# Reading an Aromatic Surface: A Nanobody on a UPF0102 Protein

Look first at the surface the binder covers. It is largely a helical face crowded with aromatic side chains, with lysines among them, and beside it runs a strand whose backbone is open to pairing. What should a binder bring to such a place: grease, charge, bulk, or restraint?

The target is UPF0102 protein KHX55_00645, from Pseudomonadota; the sequence shown may be one domain of it. The binder is a nanobody, a single antibody domain that meets its target mostly through three loops, CDR1, CDR2 and CDR3. Structures and binding changes here are all computed by models; none has been measured.

Target sequence: MNNYHAGHFAEKIARWFLFFKGYRLIAQNYITGRGTNAGEVDLIVCRGKTLVFVEVKKRSSPERAAYAVLPAQQRRIRRAAEVFLAKHPQFKDYNIRFDAFLVCFPCRFLHLISVF

Starting binder sequence: QVKLEESGGGLVQAGRSLRLSCAASEHTFSIIGMGWFRQAPGKERESVAVIRVSDGRTSYADSVKGRFTISRDNAKKTLYLQMNSLKPEDTAVYYCAAADRYYELYISWGQGTQVTVSS

Backbone model:
């Protein structure tokens, strides 16, 4: 199973809902480093004093949400967060959060808050 | 589930305007946003314009900025898309959509209305 990329539509839907929930987009498709040390995350958003790193996943069903982001992906997302924060000290006092956004096309979606 | 009914599509010459309407025939207080999407033949459905219910703030696709205006009549619960300076590449089926968070996150889609822009 190779799902490194959520579809363009899935990411647009996630941004749509995050916008509706009051989040501001900081970055998308943030990638840093190379190879096994690469950091990557689909969306970086903020609301108030909370900076959120969001991974977007396509799923056939939302019922198995507990395993939304695999450990290897979690490591890459945390690496992206480390690099991003080092380069953007304006966020040093922000609360950091890691979310997942599941897209069950065409109609159902799940925003999993603080899932790693 | 909100029922959405689009109207206002049709055939129009490039450079002209159309106004799309979307009436919500059934409404819940859990709607957090509405928008217009479009799908051209052989292409993925894309966001055109969205409006946030809480404060009316809008967002547009780069390809339509300055030409299209989304608006909402809160009293009539009707969503509009004013499409000016139409181009052949705007030809698509346009869908009204409503985002709902009654349980989880849910999108209700309208049936679509065809817009065809001739050169």

Numbering is sequential along each chain, not an antibody scheme. On the target, the helical part of the site runs from His8 to Lys21 and includes Phe9, Trp16, Phe17, Phe19 and Phe20. The strand contributes Cys107, Arg108 and Phe109.

The starting binder is our first template. Its Ile32, Val50 and Ala99 rest on the target's aromatics. The side chain of Arg52 hydrogen-bonds to the backbone of target Phe19. In CDR3, Leu105 and Ile107 pair backbone to backbone with target Phe109 and Cys107. Framework residues Phe37, Glu44, Arg45 and Trp109 gather around target Phe9. Each candidate below is compared with the template of its moment.

## p.Ile32Asn

Would you expect p.Ile32Asn to destabilise the binder–target complex?

Result: Yes, the complex is predicted to be destabilised, and the template stays as it is. Ile32, in CDR1, lies against target Phe17 and Phe20. The model does not settle on a placement for Asn32, so its new contacts cannot be described. A likely reason is polarity: asparagine is a poor match for two greasy aromatic rings.

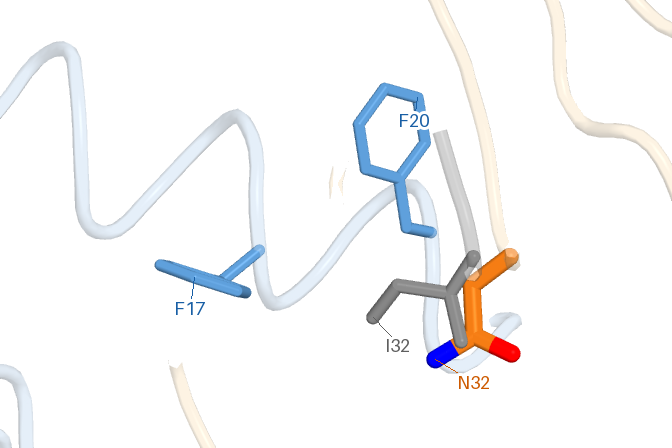
Close-up of p.Ile32Asn, with the old side chain in gray, the new one in orange and target residues Phe17 and Phe20 in blue. Each close-up shows one of several predicted models, with close polar atoms joined by dashes; a bond that most other predictions lack is treated as absent in the text.

## p.Gly33Ile

Does p.Gly33Ile make this binder stickier to the target?

Result: No, it is predicted to be less sticky, and the template is unchanged. Gly33, also in CDR1, only grazes target Phe20. Isoleucine would add a greasy side chain near a greasy surface, which sounds helpful, but its modelled position is too uncertain to read. Perhaps there is simply too little room for the extra bulk.

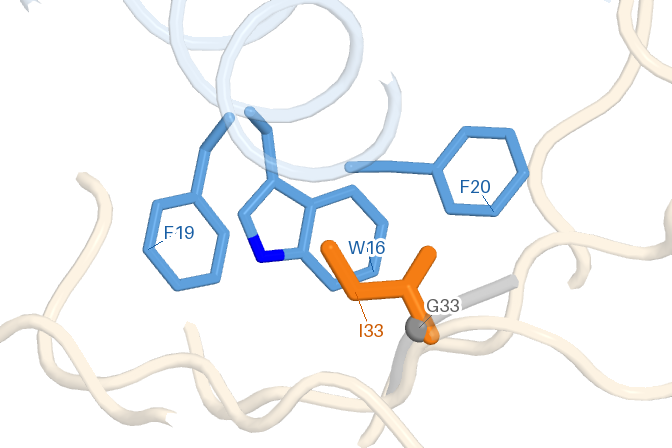
Close-up of p.Gly33Ile, with target residues Trp16, Phe19 and Phe20.

## p.Arg52His

Would you be able to tell me whether p.Arg52His damages the interface between this binder and the target?

Result: Yes, binding is predicted to suffer, and the template keeps its arginine. In CDR2, the side chain of Arg52 hydrogen-bonds to the backbone of target Phe19 and also lies along Phe19 and Phe20. No dependable placement emerges for His52. Histidine is shorter and less reliably charged, so it probably cannot do both of arginine's jobs.

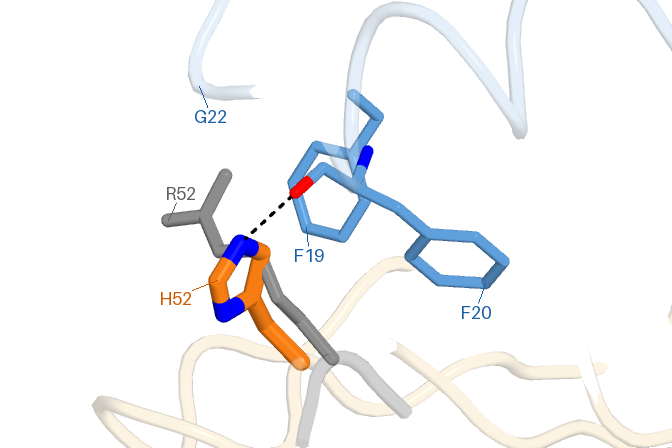
Close-up of p.Arg52His, with target residues Phe19, Phe20 and Gly22.

## p.Arg52Tyr + p.Leu105Asp

Does the p.Arg52Tyr + p.Leu105Asp variant bind the target more tightly than the template does?

Result: No, less tightly, by prediction, so neither swap is carried forward. The first replaces the arginine that holds target Phe19. The second replaces Leu105 in CDR3, which touches target Phe17, Phe101 and Phe109 and pairs with the backbone of Phe109. Neither new side chain is placed with confidence. Aspartate's charge seems ill suited to those aromatics, but the two swaps arrive together and the loss cannot be divided between them.

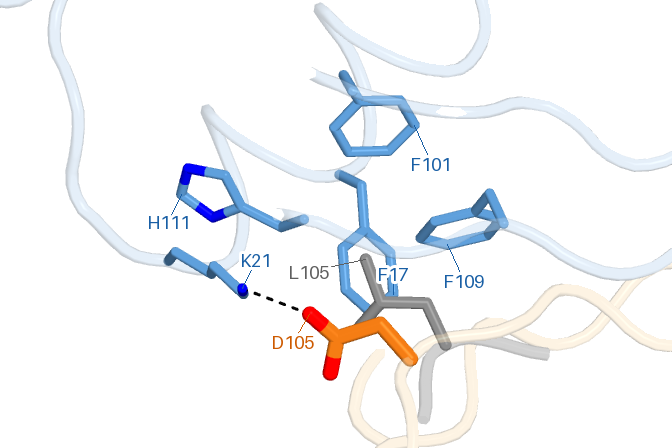
Close-up of p.Leu105Asp, with target residues Phe17, Lys21, Phe101, Phe109 and His111.

## p.Ser59Met

What happens to binding in the p.Ser59Met variant?

Result: It is predicted to stay put, and the template stays too. Ser59, in CDR2, sits at the margin, just reaching target Phe19. Met59 makes fuller contact with Phe19 and adds Trp16. Here is a useful surprise: more contact on paper, yet no predicted gain. The contacts do not say why.

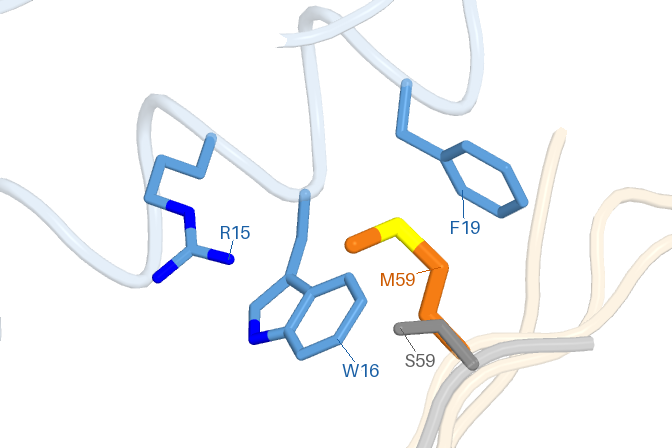
Close-up of p.Ser59Met, with target residues Arg15, Trp16 and Phe19.

## p.Ile107Thr

How would you describe the impact of p.Ile107Thr on binding?

Result: Negative, most likely, according to the prediction; the template keeps Ile107. This CDR3 residue touches target Ile13, Trp16, Phe17 and Phe109, while its backbone pairs with that of Cys107. The pose of Thr107 is left unresolved. Threonine is smaller and more polar than isoleucine, so it probably fills this greasy setting less well.

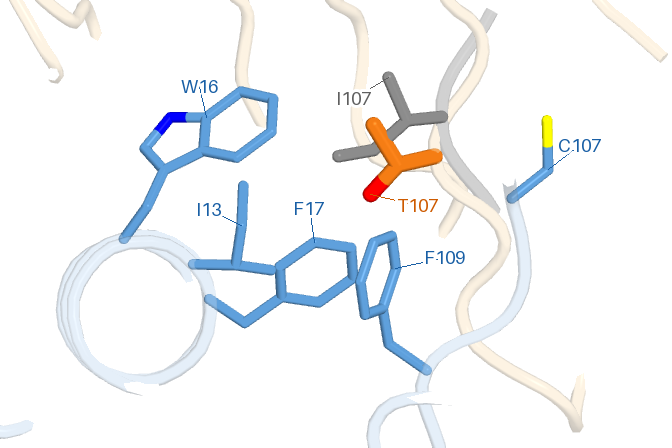
Close-up of p.Ile107Thr, with target residues Ile13, Trp16, Phe17, Cys107 and Phe109.

## p.Arg52Ile

Would you expect p.Arg52Ile to destabilise the binder–target complex?

Result: Yes, the complex is predicted to be destabilised, and Arg52 remains in the template. Could a purely greasy side chain serve beside target Phe19 and Phe20? The model gives no clear answer about where Ile52 goes. What is certain is that isoleucine's side chain cannot make the hydrogen bond that arginine makes to the backbone of Phe19, and that loss may well matter.

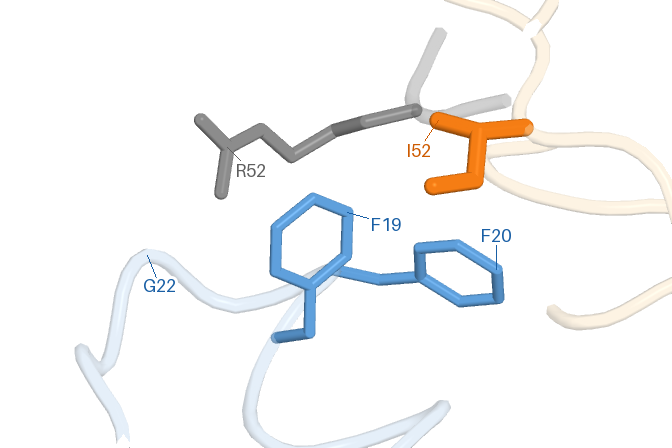
Close-up of p.Arg52Ile, with target residues Phe19, Phe20 and Gly22.

## p.Leu105Ile

Does p.Leu105Ile make this binder stickier to the target?

Result: No, it is predicted to be less sticky, and the template holds on to Leu105. Leucine and isoleucine have the same size and the same greasy character, so neither property explains the drop. Leu105 touches target Phe17, Phe101 and Phe109 and pairs with the backbone of Phe109; what Ile105 does instead is unclear in the model. The cause has to stay open.

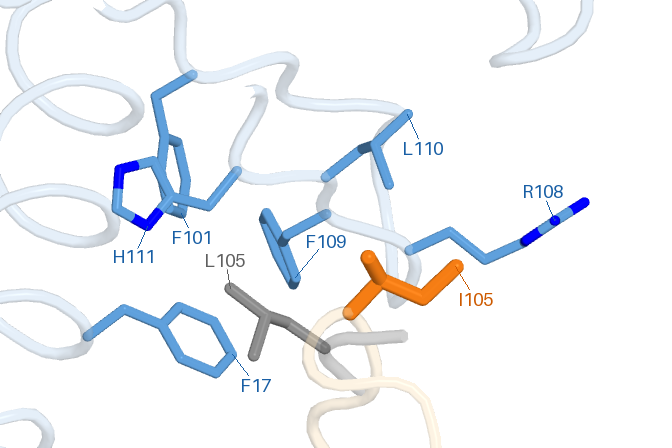
Close-up of p.Leu105Ile, with target residues Phe17, Phe101, Arg108, Phe109, Leu110 and His111.

## p.Glu104Asp

Would you be able to tell me whether p.Glu104Asp damages the interface between this binder and the target?

Result: No, binding is predicted to hold, though without improving, so the template is kept. Glu104 in CDR3 touches target Leu110, and the shorter Asp104 does the same with the same negative charge. Elsewhere, the hydrogen bond from the side chain of Glu44 to the backbone of target Phe9 disappears. The kept contact and charge may be why so little changes overall.

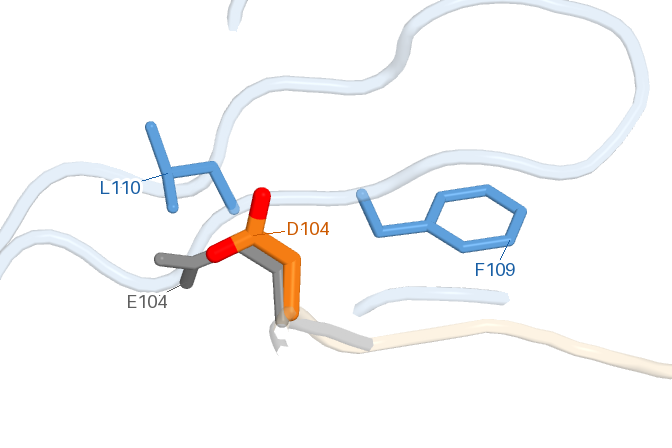
Close-up of p.Glu104Asp, with target residues Phe109 and Leu110.

## p.Gly33Phe

Does the p.Gly33Phe variant bind the target more tightly than the template does?

Result: No, less tightly, by prediction, and Gly33 stays in the template. An aromatic ring beside target Phe20 might look like a natural partner. Yet Phe33 has no trustworthy modelled position, and the outcome matches that of isoleucine here. Bulk, which both replacements add, is the likelier problem.

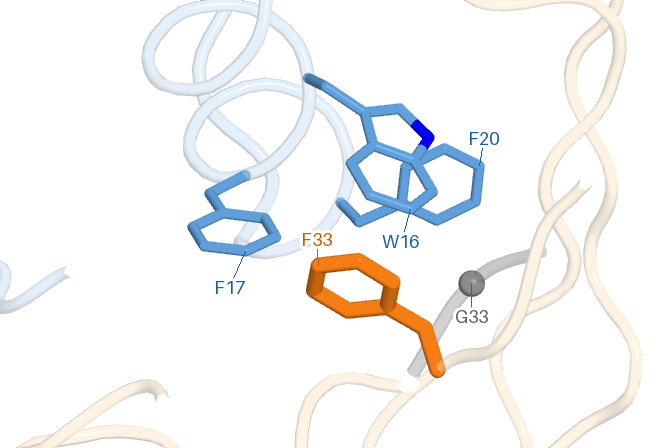
Close-up of p.Gly33Phe, with target residues Trp16, Phe17 and Phe20.

## p.Val50Pro

What happens to binding in the p.Val50Pro variant?

Result: It is predicted to go up, by a large margin, and this variant becomes the new template. Val50 in CDR2 touches target Trp16, Phe19 and Phe20, and Pro50 touches the same three, so its own contacts do not explain the gain. Other contacts appear at a distance: Glu44 forms a salt bridge with target Lys12, and Leu105 reaches Lys21. These may contribute.

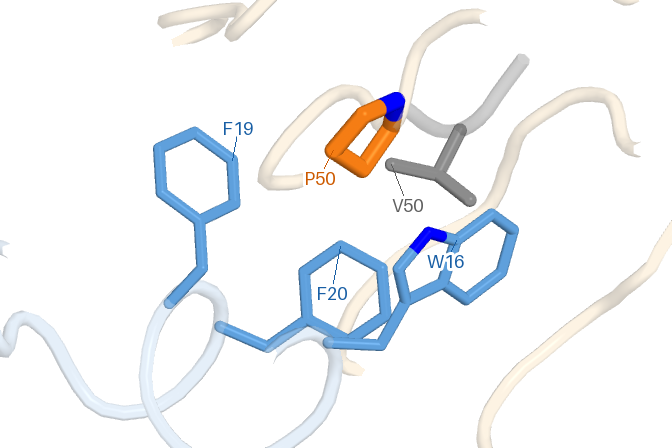
Close-up of p.Val50Pro, with target residues Trp16, Phe19 and Phe20.

## p.Ile51His

How would you describe the impact of p.Ile51His on binding?

Result: Positive, most likely, according to the prediction, and His51 joins Pro50 in the template. The step is plain, though not as large as the last. Ile51 in CDR2 has only marginal contact with target Phe20, and His51 has the same. Nothing else at the interface is seen to shift, so the contacts leave this gain unexplained.

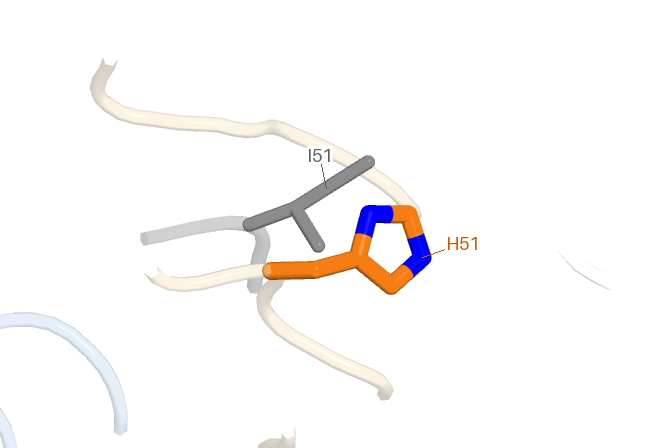
Close-up of p.Ile51His, where no target residue is near enough to be drawn.

## p.His51Ile + p.Ile107Ala

Would you expect p.His51Ile + p.Ile107Ala to destabilise the binder–target complex?

Result: Yes, the complex is predicted to be destabilised, and the template keeps both His51 and Ile107. The first swap restores the original isoleucine, with the same faint contact to target Phe20. At the second, Ala107 touches target Phe17 and Phe109 but loses the contact and backbone pairing with Cys107. Ile32 also loses Phe17, while Glu44 and Arg45 lose their links to Lys12. Alanine's small size may leave the site underfilled, but two swaps share this result.

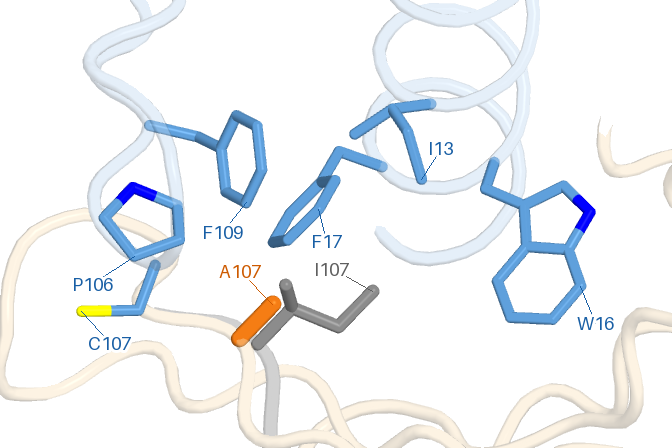
Close-up of p.Ile107Ala, with target residues Ile13, Trp16, Phe17, Pro106, Cys107 and Phe109.

## p.Ala99Phe

Does p.Ala99Phe make this binder stickier to the target?

Result: About equally sticky, by prediction, so the template keeps Ala99. The little alanine in CDR3 touches target Phe17 and Phe20. Phe99 reaches those and Ile13, Trp16 and Phe109 besides. Against that, Arg45 loses its backbone hydrogen bond to Lys12, Ala97 loses Trp16, and Leu105 loses Lys21. Perhaps the large ring's gains are offset by these losses.

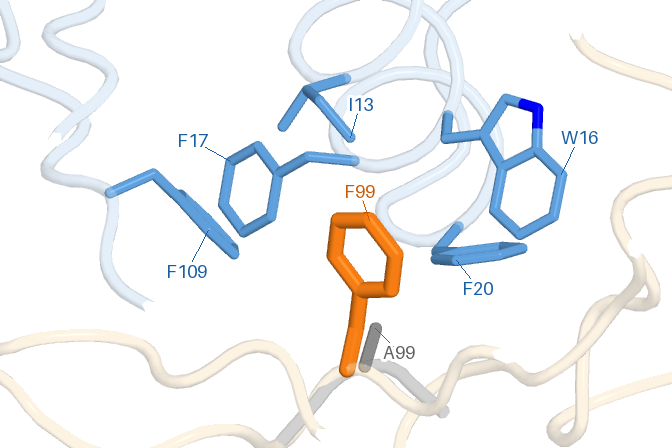
Close-up of p.Ala99Phe, with target residues Ile13, Trp16, Phe17, Phe20 and Phe109.

## p.Pro50Ile

Would you be able to tell me whether p.Pro50Ile damages the interface between this binder and the target?

Result: Yes, binding is predicted to suffer badly, and the template keeps Pro50. Proline touches target Trp16, Phe19 and Phe20; the model cannot say with confidence what Ile50 touches. Isoleucine is greasy too, so greasiness alone is evidently not what the prediction rewards here. The contacts take us no further.

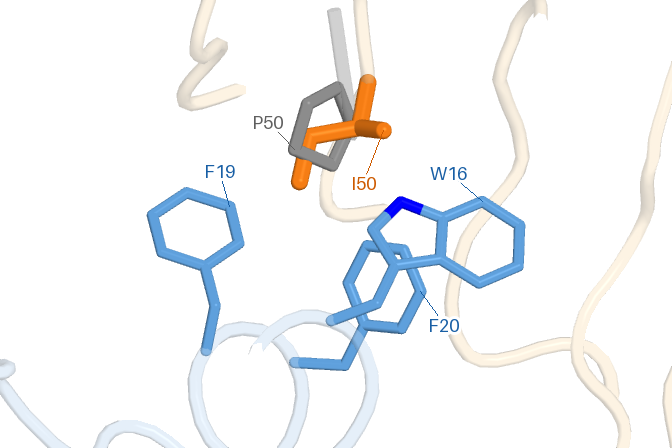
Close-up of p.Pro50Ile, with target residues Trp16, Phe19 and Phe20.

## p.Arg52Leu

Does the p.Arg52Leu variant bind the target more tightly than the template does?

Result: No, far less tightly, by prediction, and Arg52 stays. This time the new side chain can be seen: Leu52 still touches target Phe20 but loses Phe19, both the contact and the hydrogen bond to its backbone. Ile32 also loses Phe17, and Arg45 its backbone hydrogen bond to Lys12. Leucine has no polar group to replace arginine's, which is probably part of the cost.

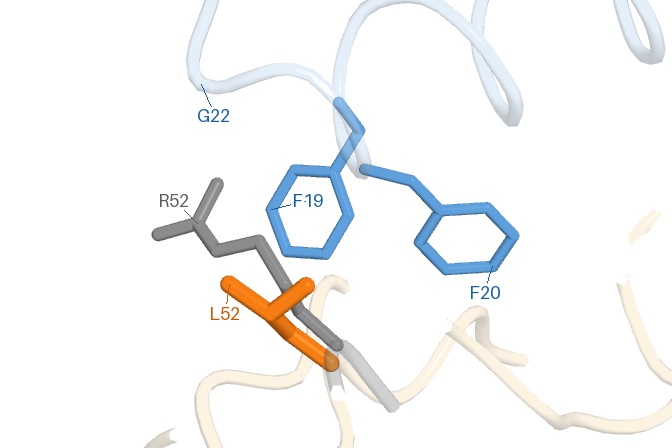
Close-up of p.Arg52Leu, with target residues Phe19, Phe20 and Gly22.

## p.Gly35Pro

What happens to binding in the p.Gly35Pro variant?

Result: It is predicted to go down, and the template keeps Gly35. Gly35, in CDR1, hardly meets target Trp16, whereas Pro35 touches Trp16 and Phe20, and Trp109 gains Trp16 as well. But Phe37 loses Ile13, Glu44 loses its salt bridge with Lys12, and Arg45 loses its backbone hydrogen bond to Lys12. The added bulk may disturb more than it supplies.

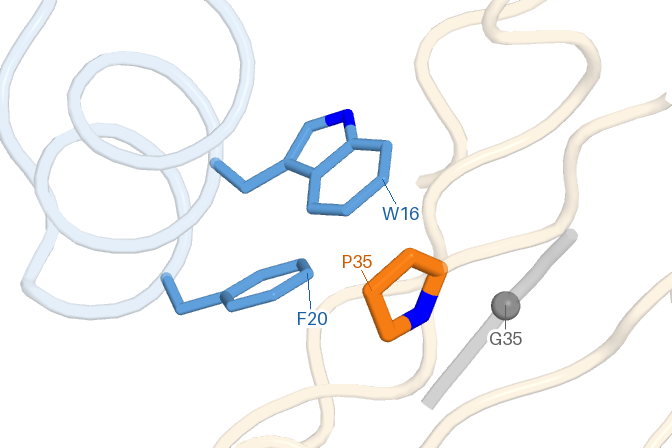
Close-up of p.Gly35Pro, with target residues Trp16 and Phe20.

## p.Ala99Phe + p.Leu105Gly

How would you describe the impact of p.Ala99Phe + p.Leu105Gly on binding?

Result: Positive, most likely, according to the prediction, and both swaps enter the template. Phe99 again spans target Ile13, Trp16, Phe17, Phe20 and Phe109. Gly105 gives up all of leucine's side-chain contacts but keeps the backbone pairing with Phe109. Phe37 gains Lys12, while Glu44 and Arg45 lose their links to it. Since p.Ala99Phe alone is predicted to be neutral, glycine seems to help once Phe99 is present, perhaps by freeing space for the ring. Glycine without Phe99 is untested.

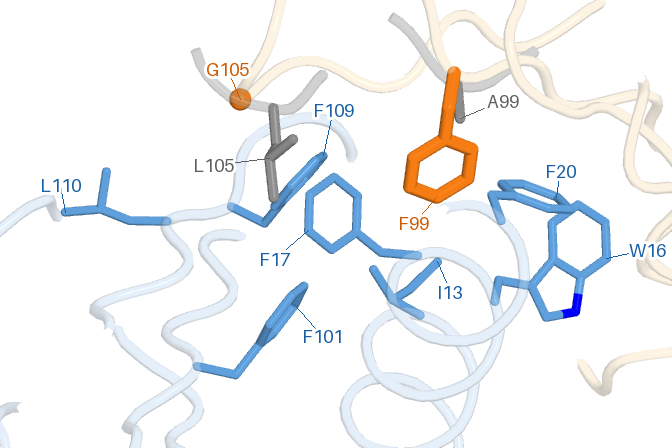
Close-up of p.Ala99Phe + p.Leu105Gly, with target residues Ile13, Trp16, Phe17, Phe20, Phe101, Phe109 and Leu110.

## The design that stands at the end

The last template is the overall best, predicted to bind far better than the starting binder. It carries p.Val50Pro + p.Ile51His + p.Ala99Phe + p.Leu105Gly. Its modelled interface deserves only moderate confidence.

Final binder sequence: QVKLEESGGGLVQAGRSLRLSCAASEHTFSIIGMGWFRQAPGKERESVAPHRVSDGRTSYADSVKGRFTISRDNAKKTLYLQMNSLKPEDTAVYYCAAFDRYYEGYISWGQGTQVTVSS

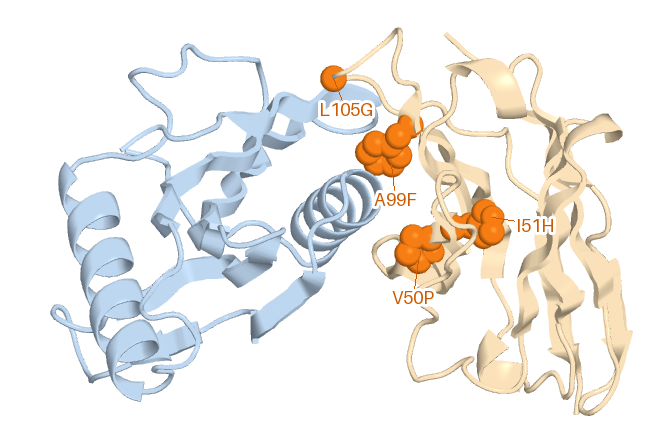
The whole final complex, with the target in pale blue, the binder in pale orange and the side chains that differ from the start as orange spheres.

## What this target wants from a binder

What, then, do the predictions favor? On the helical face, greasy contact with target Trp16, Phe17 and Phe20, but selectively. Position 32 favors isoleucine over polar asparagine. Position 50 favors proline over both valine and isoleucine, for reasons the contacts do not reveal. Position 51 favors histidine over isoleucine, also unexplained.

Position 52 carries the clearest lesson: keep arginine, whose side chain holds the backbone of target Phe19. Histidine, isoleucine and leucine are each predicted to be worse, and tyrosine fails in company with another swap.

Along the strand, position 107 favors a large greasy residue. Threonine is predicted to weaken binding, and so is alanine, though alanine was paired with a second swap. Positions 99 and 105 are best considered together: phenylalanine with glycine is favored, while phenylalanine beside leucine brings no gain. With Ala99 in place, leucine is preferred to isoleucine at 105.

What should be avoided? Bulk at glycines 33 and 35, even when it is greasy or adds contacts. Nor is contact a goal in itself, as methionine at position 59 suggests. At position 104, either acid appears acceptable; in the final model, Glu104 forms a salt bridge with target Lys21. The predictions favor a binder that fills the aromatic face in a few chosen places, anchors Phe19 with arginine, and keeps its backbone paired with the strand.